The target is a transaldolase family protein from Vagococcus, possibly a single domain of the full protein. The site is a largely helical surface with adjoining loops and a short stretch of strand, and the binder is a 65-residue miniprotein that lays two helices against it. All structures and binding effects described here come from calculation, and none has been measured in a laboratory.

Target sequence: MASIKQSHPETSLLATAIYSAEQMYLAALAGCQYIAPYVNRMQVAGIDPYEEIHLARTFIDQKDLTAQIMGASFKNTRQIKKSYQAGAHVTTVAPDVLKQMSTQTIVEQAIAQFEKDSRSLS

Starting binder sequence: SPIIAALLAAIAVLQKPIDSIADELEDDEDDDEERKEKKKIVKGLIKTQTKLTRLAIRLIEEENN

A model of the two together, with the target as the first chain:
């Protein structure tokens, strides 16, 4: 998966730290491959990040642009889920959010092992 | 186009103060009045950046036609 590093560093300034659907669309028109809305920062600024992601995804799809929306600036896993639901293609994950995801996975693994053990008893 | 380039530069210049204020709002250490003032300032900066962005998009789309 090609990164913004293959393009000009100044172009990546247009594609990161995004706070509006218009910024995402501008970066897509400029040819950026990855466009990074800052989800939690948008929320604390009083902007609905999921509405903005949805609008930008609609424009990208309608114009057949190749840009991918890479959700960023997450404080919790619900923001990640809602970003995908809104139309984000990929996400970046901070270490503390990654820890939350690992804890949930450990619980899912324990449930799966319990189901396996129950089947063996049959 | 020199006009499009100038708009892109202005959009980029606004990025750092917007990020800085949003980062401060994430820390949640200010009192209610400080948070209200920061939120007002950052929303104004984002609104200005959005207007410049819309104009840049319009001009880019006109050149592609």

The binder's first helix runs past target A17, Y19, R41 and V44, while its second crosses target E22, Q23, Y25 and L26. Mutations always refer to the binder, and each variant is built on the running best and compared with it, beginning with the starting design.

D23S changes a first-helix aspartate that lies against target R41 and forms a salt bridge with it. The mutation is predicted to be beneficial, and the variant becomes the running best. The serine only grazes R41, but binder D19 now rests against target Y38 and R41, and binder Q15 adds a hydrogen bond to the backbone of target T16. Since binder D19 and E26 already pair with the arginine, another carboxylate may be more crowding than help.

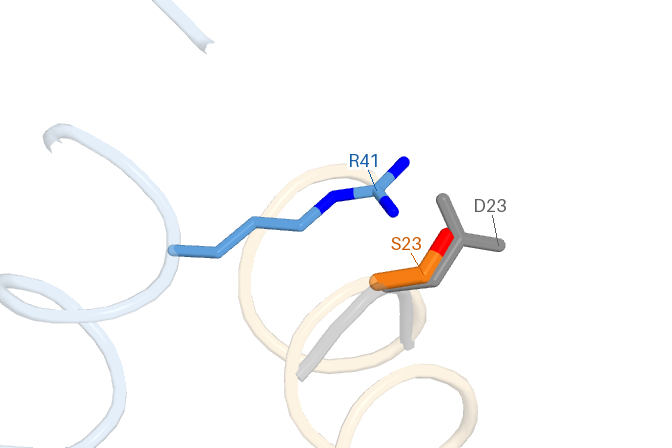
D23S beside target R41, with the old side chain in gray, the new one in orange and target residues in blue. Here and below, any dashes link polar atoms that lie close in one sampled model; a bond that most other predictions lack is treated as absent in the text.

The next variant combines E26D and K43R. Binder E26 hydrogen-bonds to target N40, pairs with R41 and lies along R41 and V44, whereas binder K43, on the second helix, just brushes target A45 and G46. Computed binding goes down. The aspartate keeps the polar interactions but loses the packing, and the arginine finds the backbone of target G46. The shorter acid may cover less surface, though either mutation could be responsible.

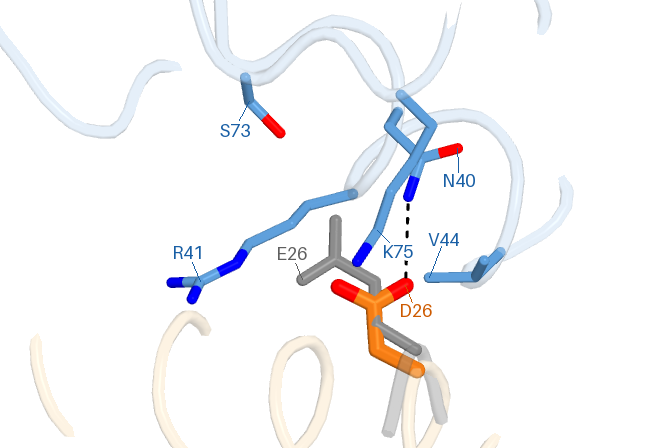
E26D with target N40, R41, V44, S73 and K75.

D19Y and E61N act at opposite ends of the interface. Binder D19 hydrogen-bonds to target Y19, touches Y38 and pairs with R41, and binder E61 hydrogen-bonds to target Y25. This variant is predicted to bind much worse. The new tyrosine still touches target Y38 and R41 but makes neither of the aspartate's polar interactions, and the asparagine has no lasting contact. Giving up polar partners at both ends probably explains the drop.

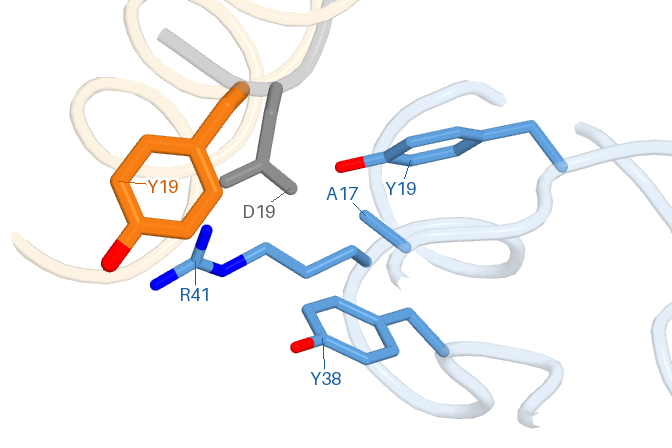
D19Y with target A17, Y19, Y38 and R41.

K39R, Q49Y and R54E all fall on the second helix, where K39 skims target V44, Q49 rests on target Q23, and R54 forms a salt bridge with target E22. The calculation strongly disfavors the combination. The arginine hydrogen-bonds to the backbone of target V44 and the tyrosine to target Q23, while binder Q15 loses its own bond to Q23. Binder E54 now sits close to target E22, and replacing attraction with repulsion plausibly outweighs the new hydrogen bonds.

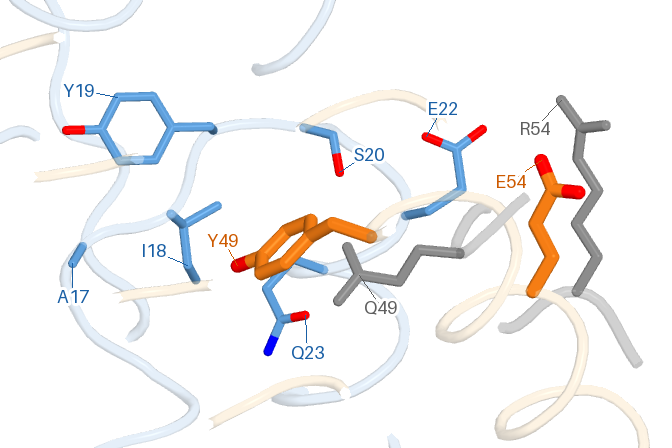
Q49Y and R54E with target A17, I18, Y19, S20, E22 and Q23.

D19K reverses the charge of the aspartate that engages target Y19 and R41. It comes with V42F and I60Y, at residues that touch target A45 and I4, respectively. The result is expected to be a far weaker binder. The phenylalanine spreads over target Y19, A45 and I47, and the tyrosine bonds to the backbone of target L29. The lysine, however, lies on target A17 and Y19 without the aspartate's polar contacts. A positive charge near target R41 is a likely liability, although the two larger rings may contribute.

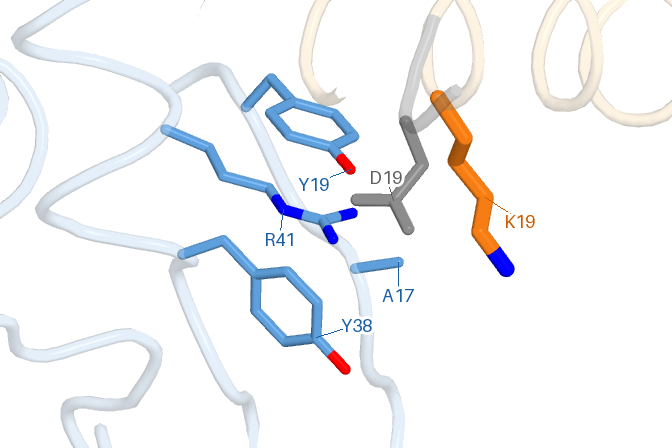
D19K with target A17, Y19, Y38 and R41.

T50K and T53L replace threonines in the middle of the second helix. Both touch target E22, and T53 also meets target L26. Computed binding goes up, so both mutations join D23S in the running best. The lysine lies across target S20 and E22 and forms salt bridges with E22 and E52, while the leucine covers target E22, Q23 and L26. Binder E61 also picks up a salt bridge with target K63. Charge complementarity and fuller nonpolar packing could both help, and their shares cannot be separated.

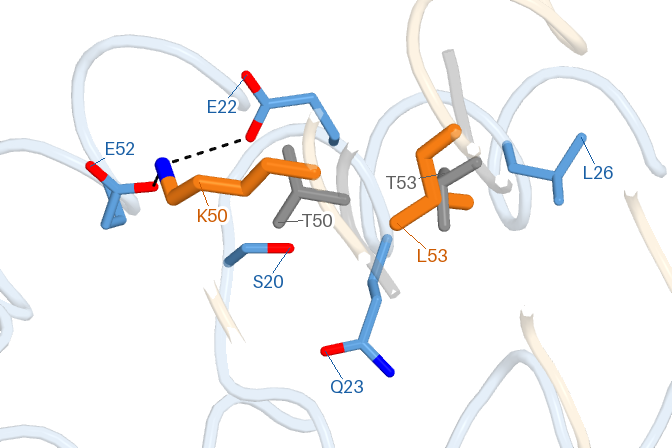
T53L and T50K with target S20, E22, Q23, L26 and E52.

K39F and R54V substitute nonpolar side chains for a lysine now resting on target A45 and the arginine paired with target E22. Together they are predicted to be deleterious. The phenylalanine touches target A45 and G46, but the valine hardly reaches E22, and binder K50 loses its salt bridge to that glutamate too. Leaving E22 without its positive partners is a likely cost, to which the ring at position 39 may add.

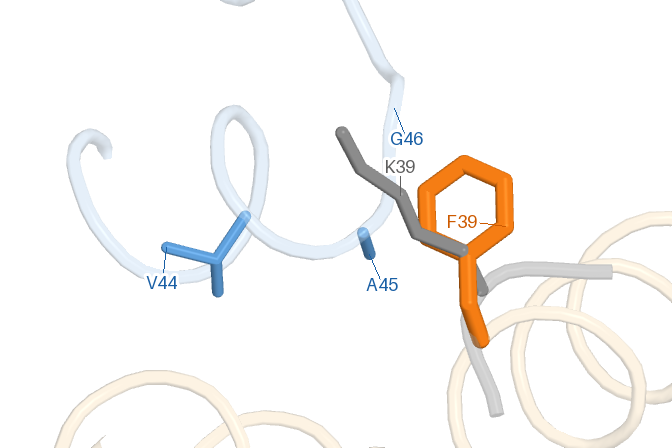
K39F with target V44, A45 and G46.

Q15E, E26M and R54E come next. Binder Q15 hydrogen-bonds to target Q23 and the backbone of A17, E26 engages target N40 and R41, and R54 pairs with target E22. The variant is predicted to bind worse. Binder E15 gives up both hydrogen bonds and touches target T105, the methionine offers only packing against target R41 and V44, and E54 again faces the like charge of E22. New contacts from binder I11 and A12 to target V107 apparently do not compensate.

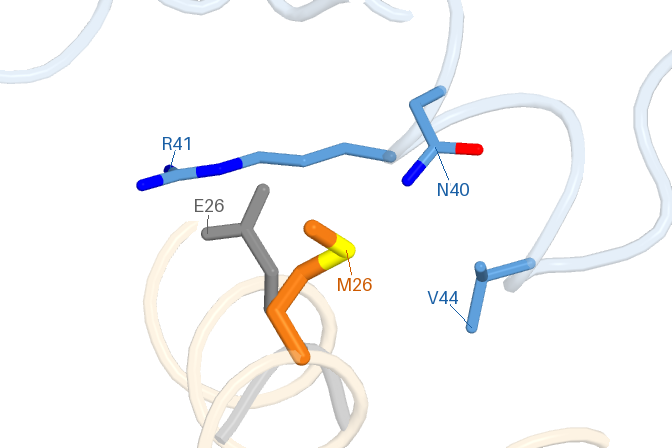
E26M with target N40, R41 and V44, the old binder laid onto the new pose.

K16P, R35F and R58K alter residues that have no persistent contact with the target. The calculation favors this variant, and all three are carried forward in the running best. None of the new side chains engages the target either, and binder D19 loses its salt bridge with target R41. The contacts do not explain the gain, which might arise from the binder's own conformation or overall charge.

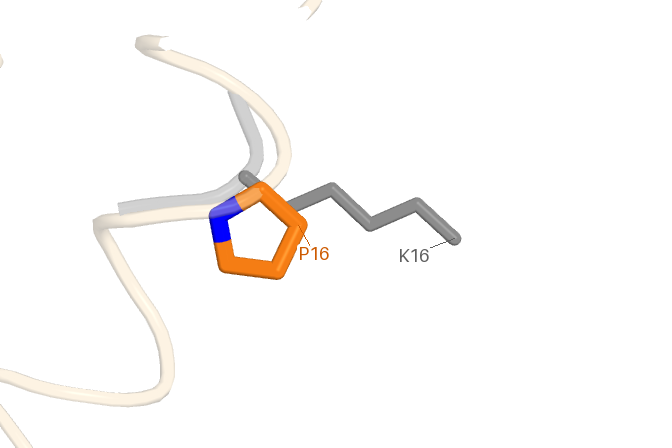
K16P, with no target residue near enough to be drawn.

A12Y, S23D and K50N change an alanine with no steady partner, the serine that now hydrogen-bonds to target R41, and the lysine that bridges target E22 and E52. Computed binding falls sharply. The tyrosine finds no partner, and the restored aspartate pairs with R41. The asparagine hydrogen-bonds to target S20 and touches E22, but cannot balance the charge of the glutamates. That loss probably adds to the cost of undoing D23S.

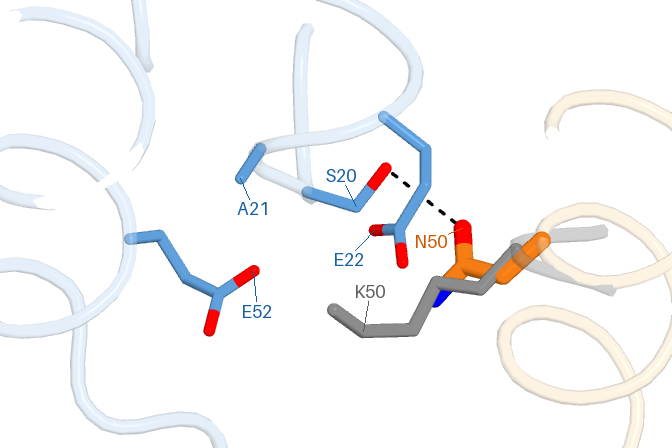
K50N with target S20, A21, E22 and E52.

K50M, L53H and E61W replace that same lysine, the leucine covering target E22, Q23 and L26, and the glutamate paired with target K63. The combination is predicted to be strongly deleterious. The methionine lies on target S20, E22 and I47, the histidine keeps the leucine's neighbors, and the tryptophan makes no lasting contact. Methionine has roughly the reach of lysine, which suggests that charge matters at position 50, though a polar ring against target L26 and the lost pairing with K63 may also hurt.

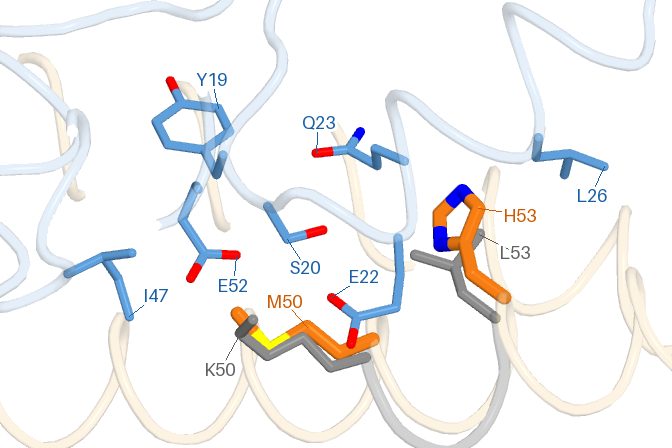
K50M and L53H with target Y19, S20, E22, Q23, L26, I47 and E52.

K43F, made alone, changes a lysine that only brushes target A45, G46 and I47. It is predicted to be neutral and is not kept. The ring settles against target G46 and I47, and binder A12 gains a contact with target V107. Covering this edge of the site seems to bring little net benefit.

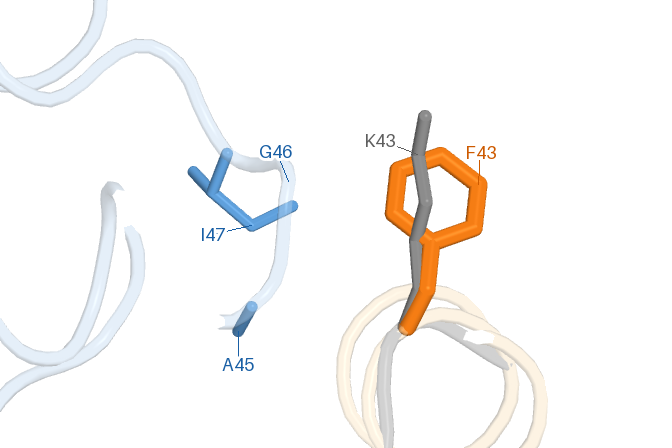
K43F with target A45, G46 and I47, the old binder laid onto the new pose.

E26D returns, this time with E61L. In the running best, E26 hydrogen-bonds to target N40 and S73 and pairs with R41, while E61 pairs with target K63. Computed binding is essentially unchanged, and the running best stands. The aspartate loses S73 but retains N40 and both its packing and its salt bridge with R41, and the leucine trades K63 for contact with target L29. Either both changes are tolerated or their effects cancel.

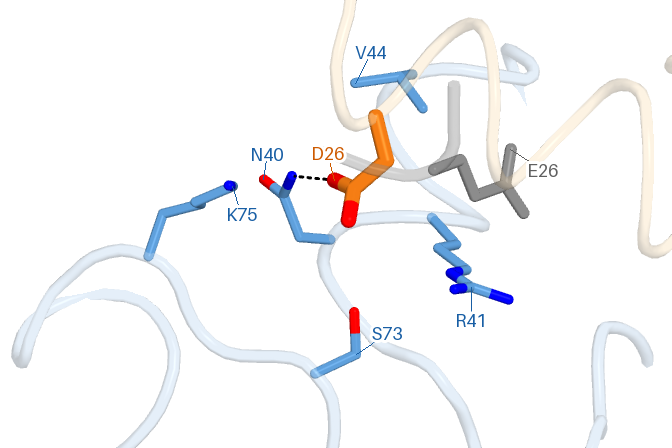
E26D with target N40, R41, V44, S73 and K75.

Q15F and K43N replace the glutamine bonded to target A17 and Q23 and the lysine skirting target A45, G46 and I47. This variant is expected to be a weaker binder. The asparagine hydrogen-bonds to the backbone of target A45 and G46, and binder D19 regains its salt bridge with target R41. The phenylalanine merely leans on target Q23, so the loss of the glutamine's hydrogen bonds is the likelier cause.

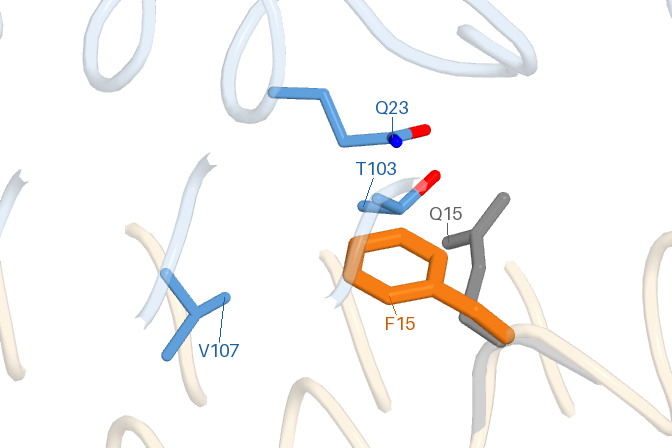
Q15F with target Q23, T103 and V107, the old binder laid onto the new pose.

K39W is a single mutation of the lysine that rests on target A45. It is disfavored by the calculation. The tryptophan touches both A45 and G46 of the target, so the contacts alone do not account for the decline. As may be true of phenylalanine here, a bulky ring could be a poor match for the end of this target helix.

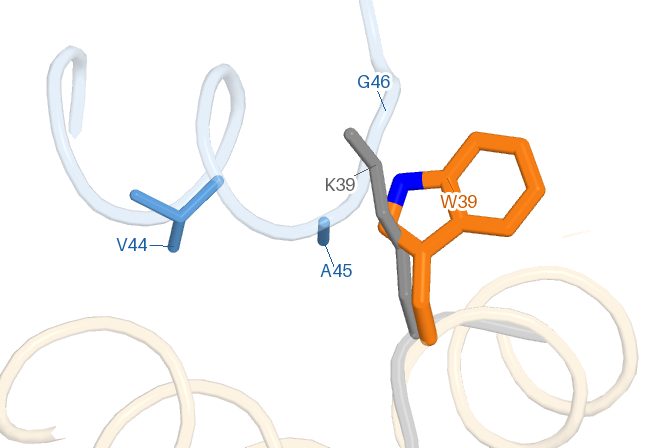
K39W with target V44, A45 and G46.

E26G, L53N and E61L remove the glutamate that engages target N40, R41 and S73, the leucine over target E22, Q23 and L26, and the partner of target K63. The variant is predicted to bind worse, and the binder shifts on the target. The glycine barely meets target V44, the asparagine touches only target E22, and L61 lies on target L29. Binder L8 gains contacts with target L26, V107 and I111, but binder A22 and R54 lose packing. Weakening a support on each helix probably lets the binder slide.

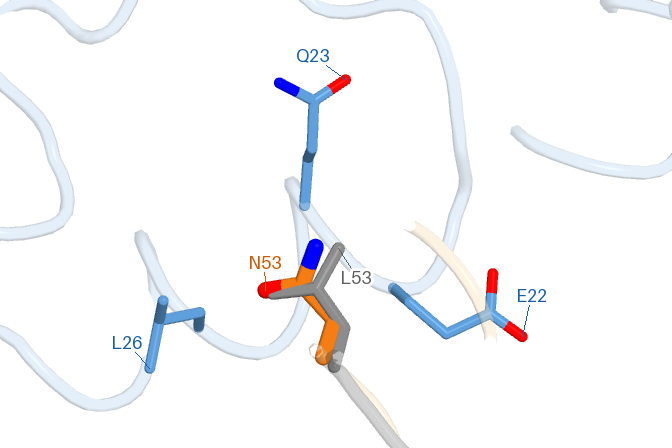
L53N with target E22, Q23 and L26, the old binder laid onto the new pose.

K39Q puts a neutral, flexible side chain in place of the lysine on target A45. Computed binding stays about level, and the mutation is not adopted. The glutamine hydrogen-bonds to the backbone of target V44 and touches A45 and G46. Position 39 thus appears not to need a charge, and to accept a slender polar residue more readily than a large ring.

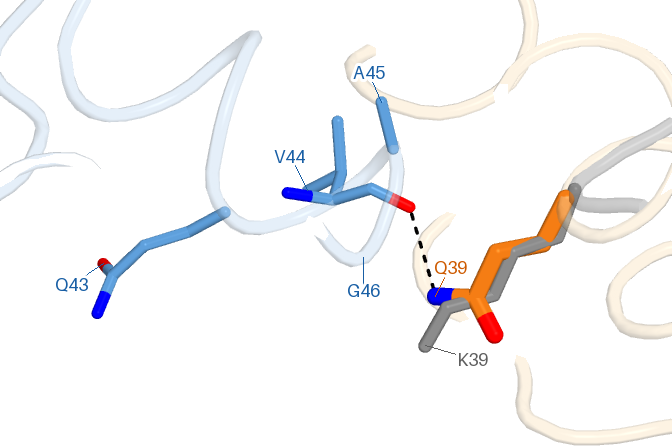
K39Q with target Q43, V44, A45 and G46.

The best design overall carries K16P, D23S, R35F, T50K, T53L and R58K. It is predicted to bind far better than the starting design, and its interface is modelled with confidence.

Final binder sequence: SPIIAALLAAIAVLQPPIDSIASELEDDEDDDEEFKEKKKIVKGLIKTQKKLLRLAIKLIEEENN

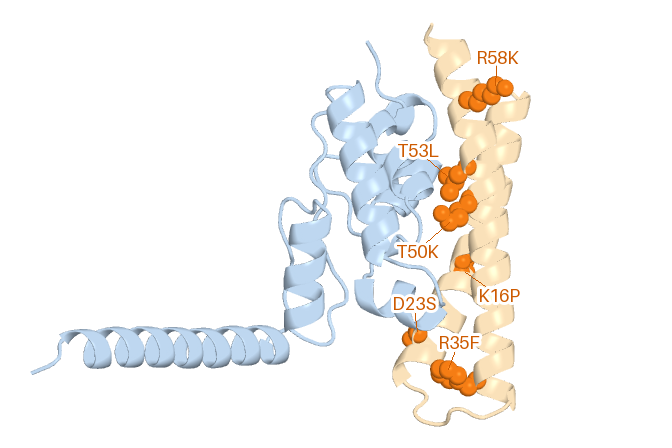
The whole final complex, with the target in pale blue, the binder in pale orange and side chains that differ from the start as orange spheres.

The predictions favor a binder that meets the target's acidic patch with long positive side chains: K50 against target E22 and E52, and R54 against E22. Beside them, aliphatic L53 and I57 cover the surface around target L26, while binder I18, A22 and I46 enclose target Y19. On the first helix, the favored pattern is a glutamine at 15 for target A17 and Q23, an aspartate at 19 for target Y19, an acid at 26 for target N40 and R41, and a small serine at 23. Apart from that serine, these preferences rest on combined mutations or on residues never varied.

The predictions argue against an acid or valine at 54, an uncharged residue at 50, a polar residue at 53, loss of the hydrogen bonds at 15 and 19, and a large ring at 39. Positions 43 and 61 appear more permissive, and extra contacts along the target's V44 to I47 edge bring no computed gain in the variants tried.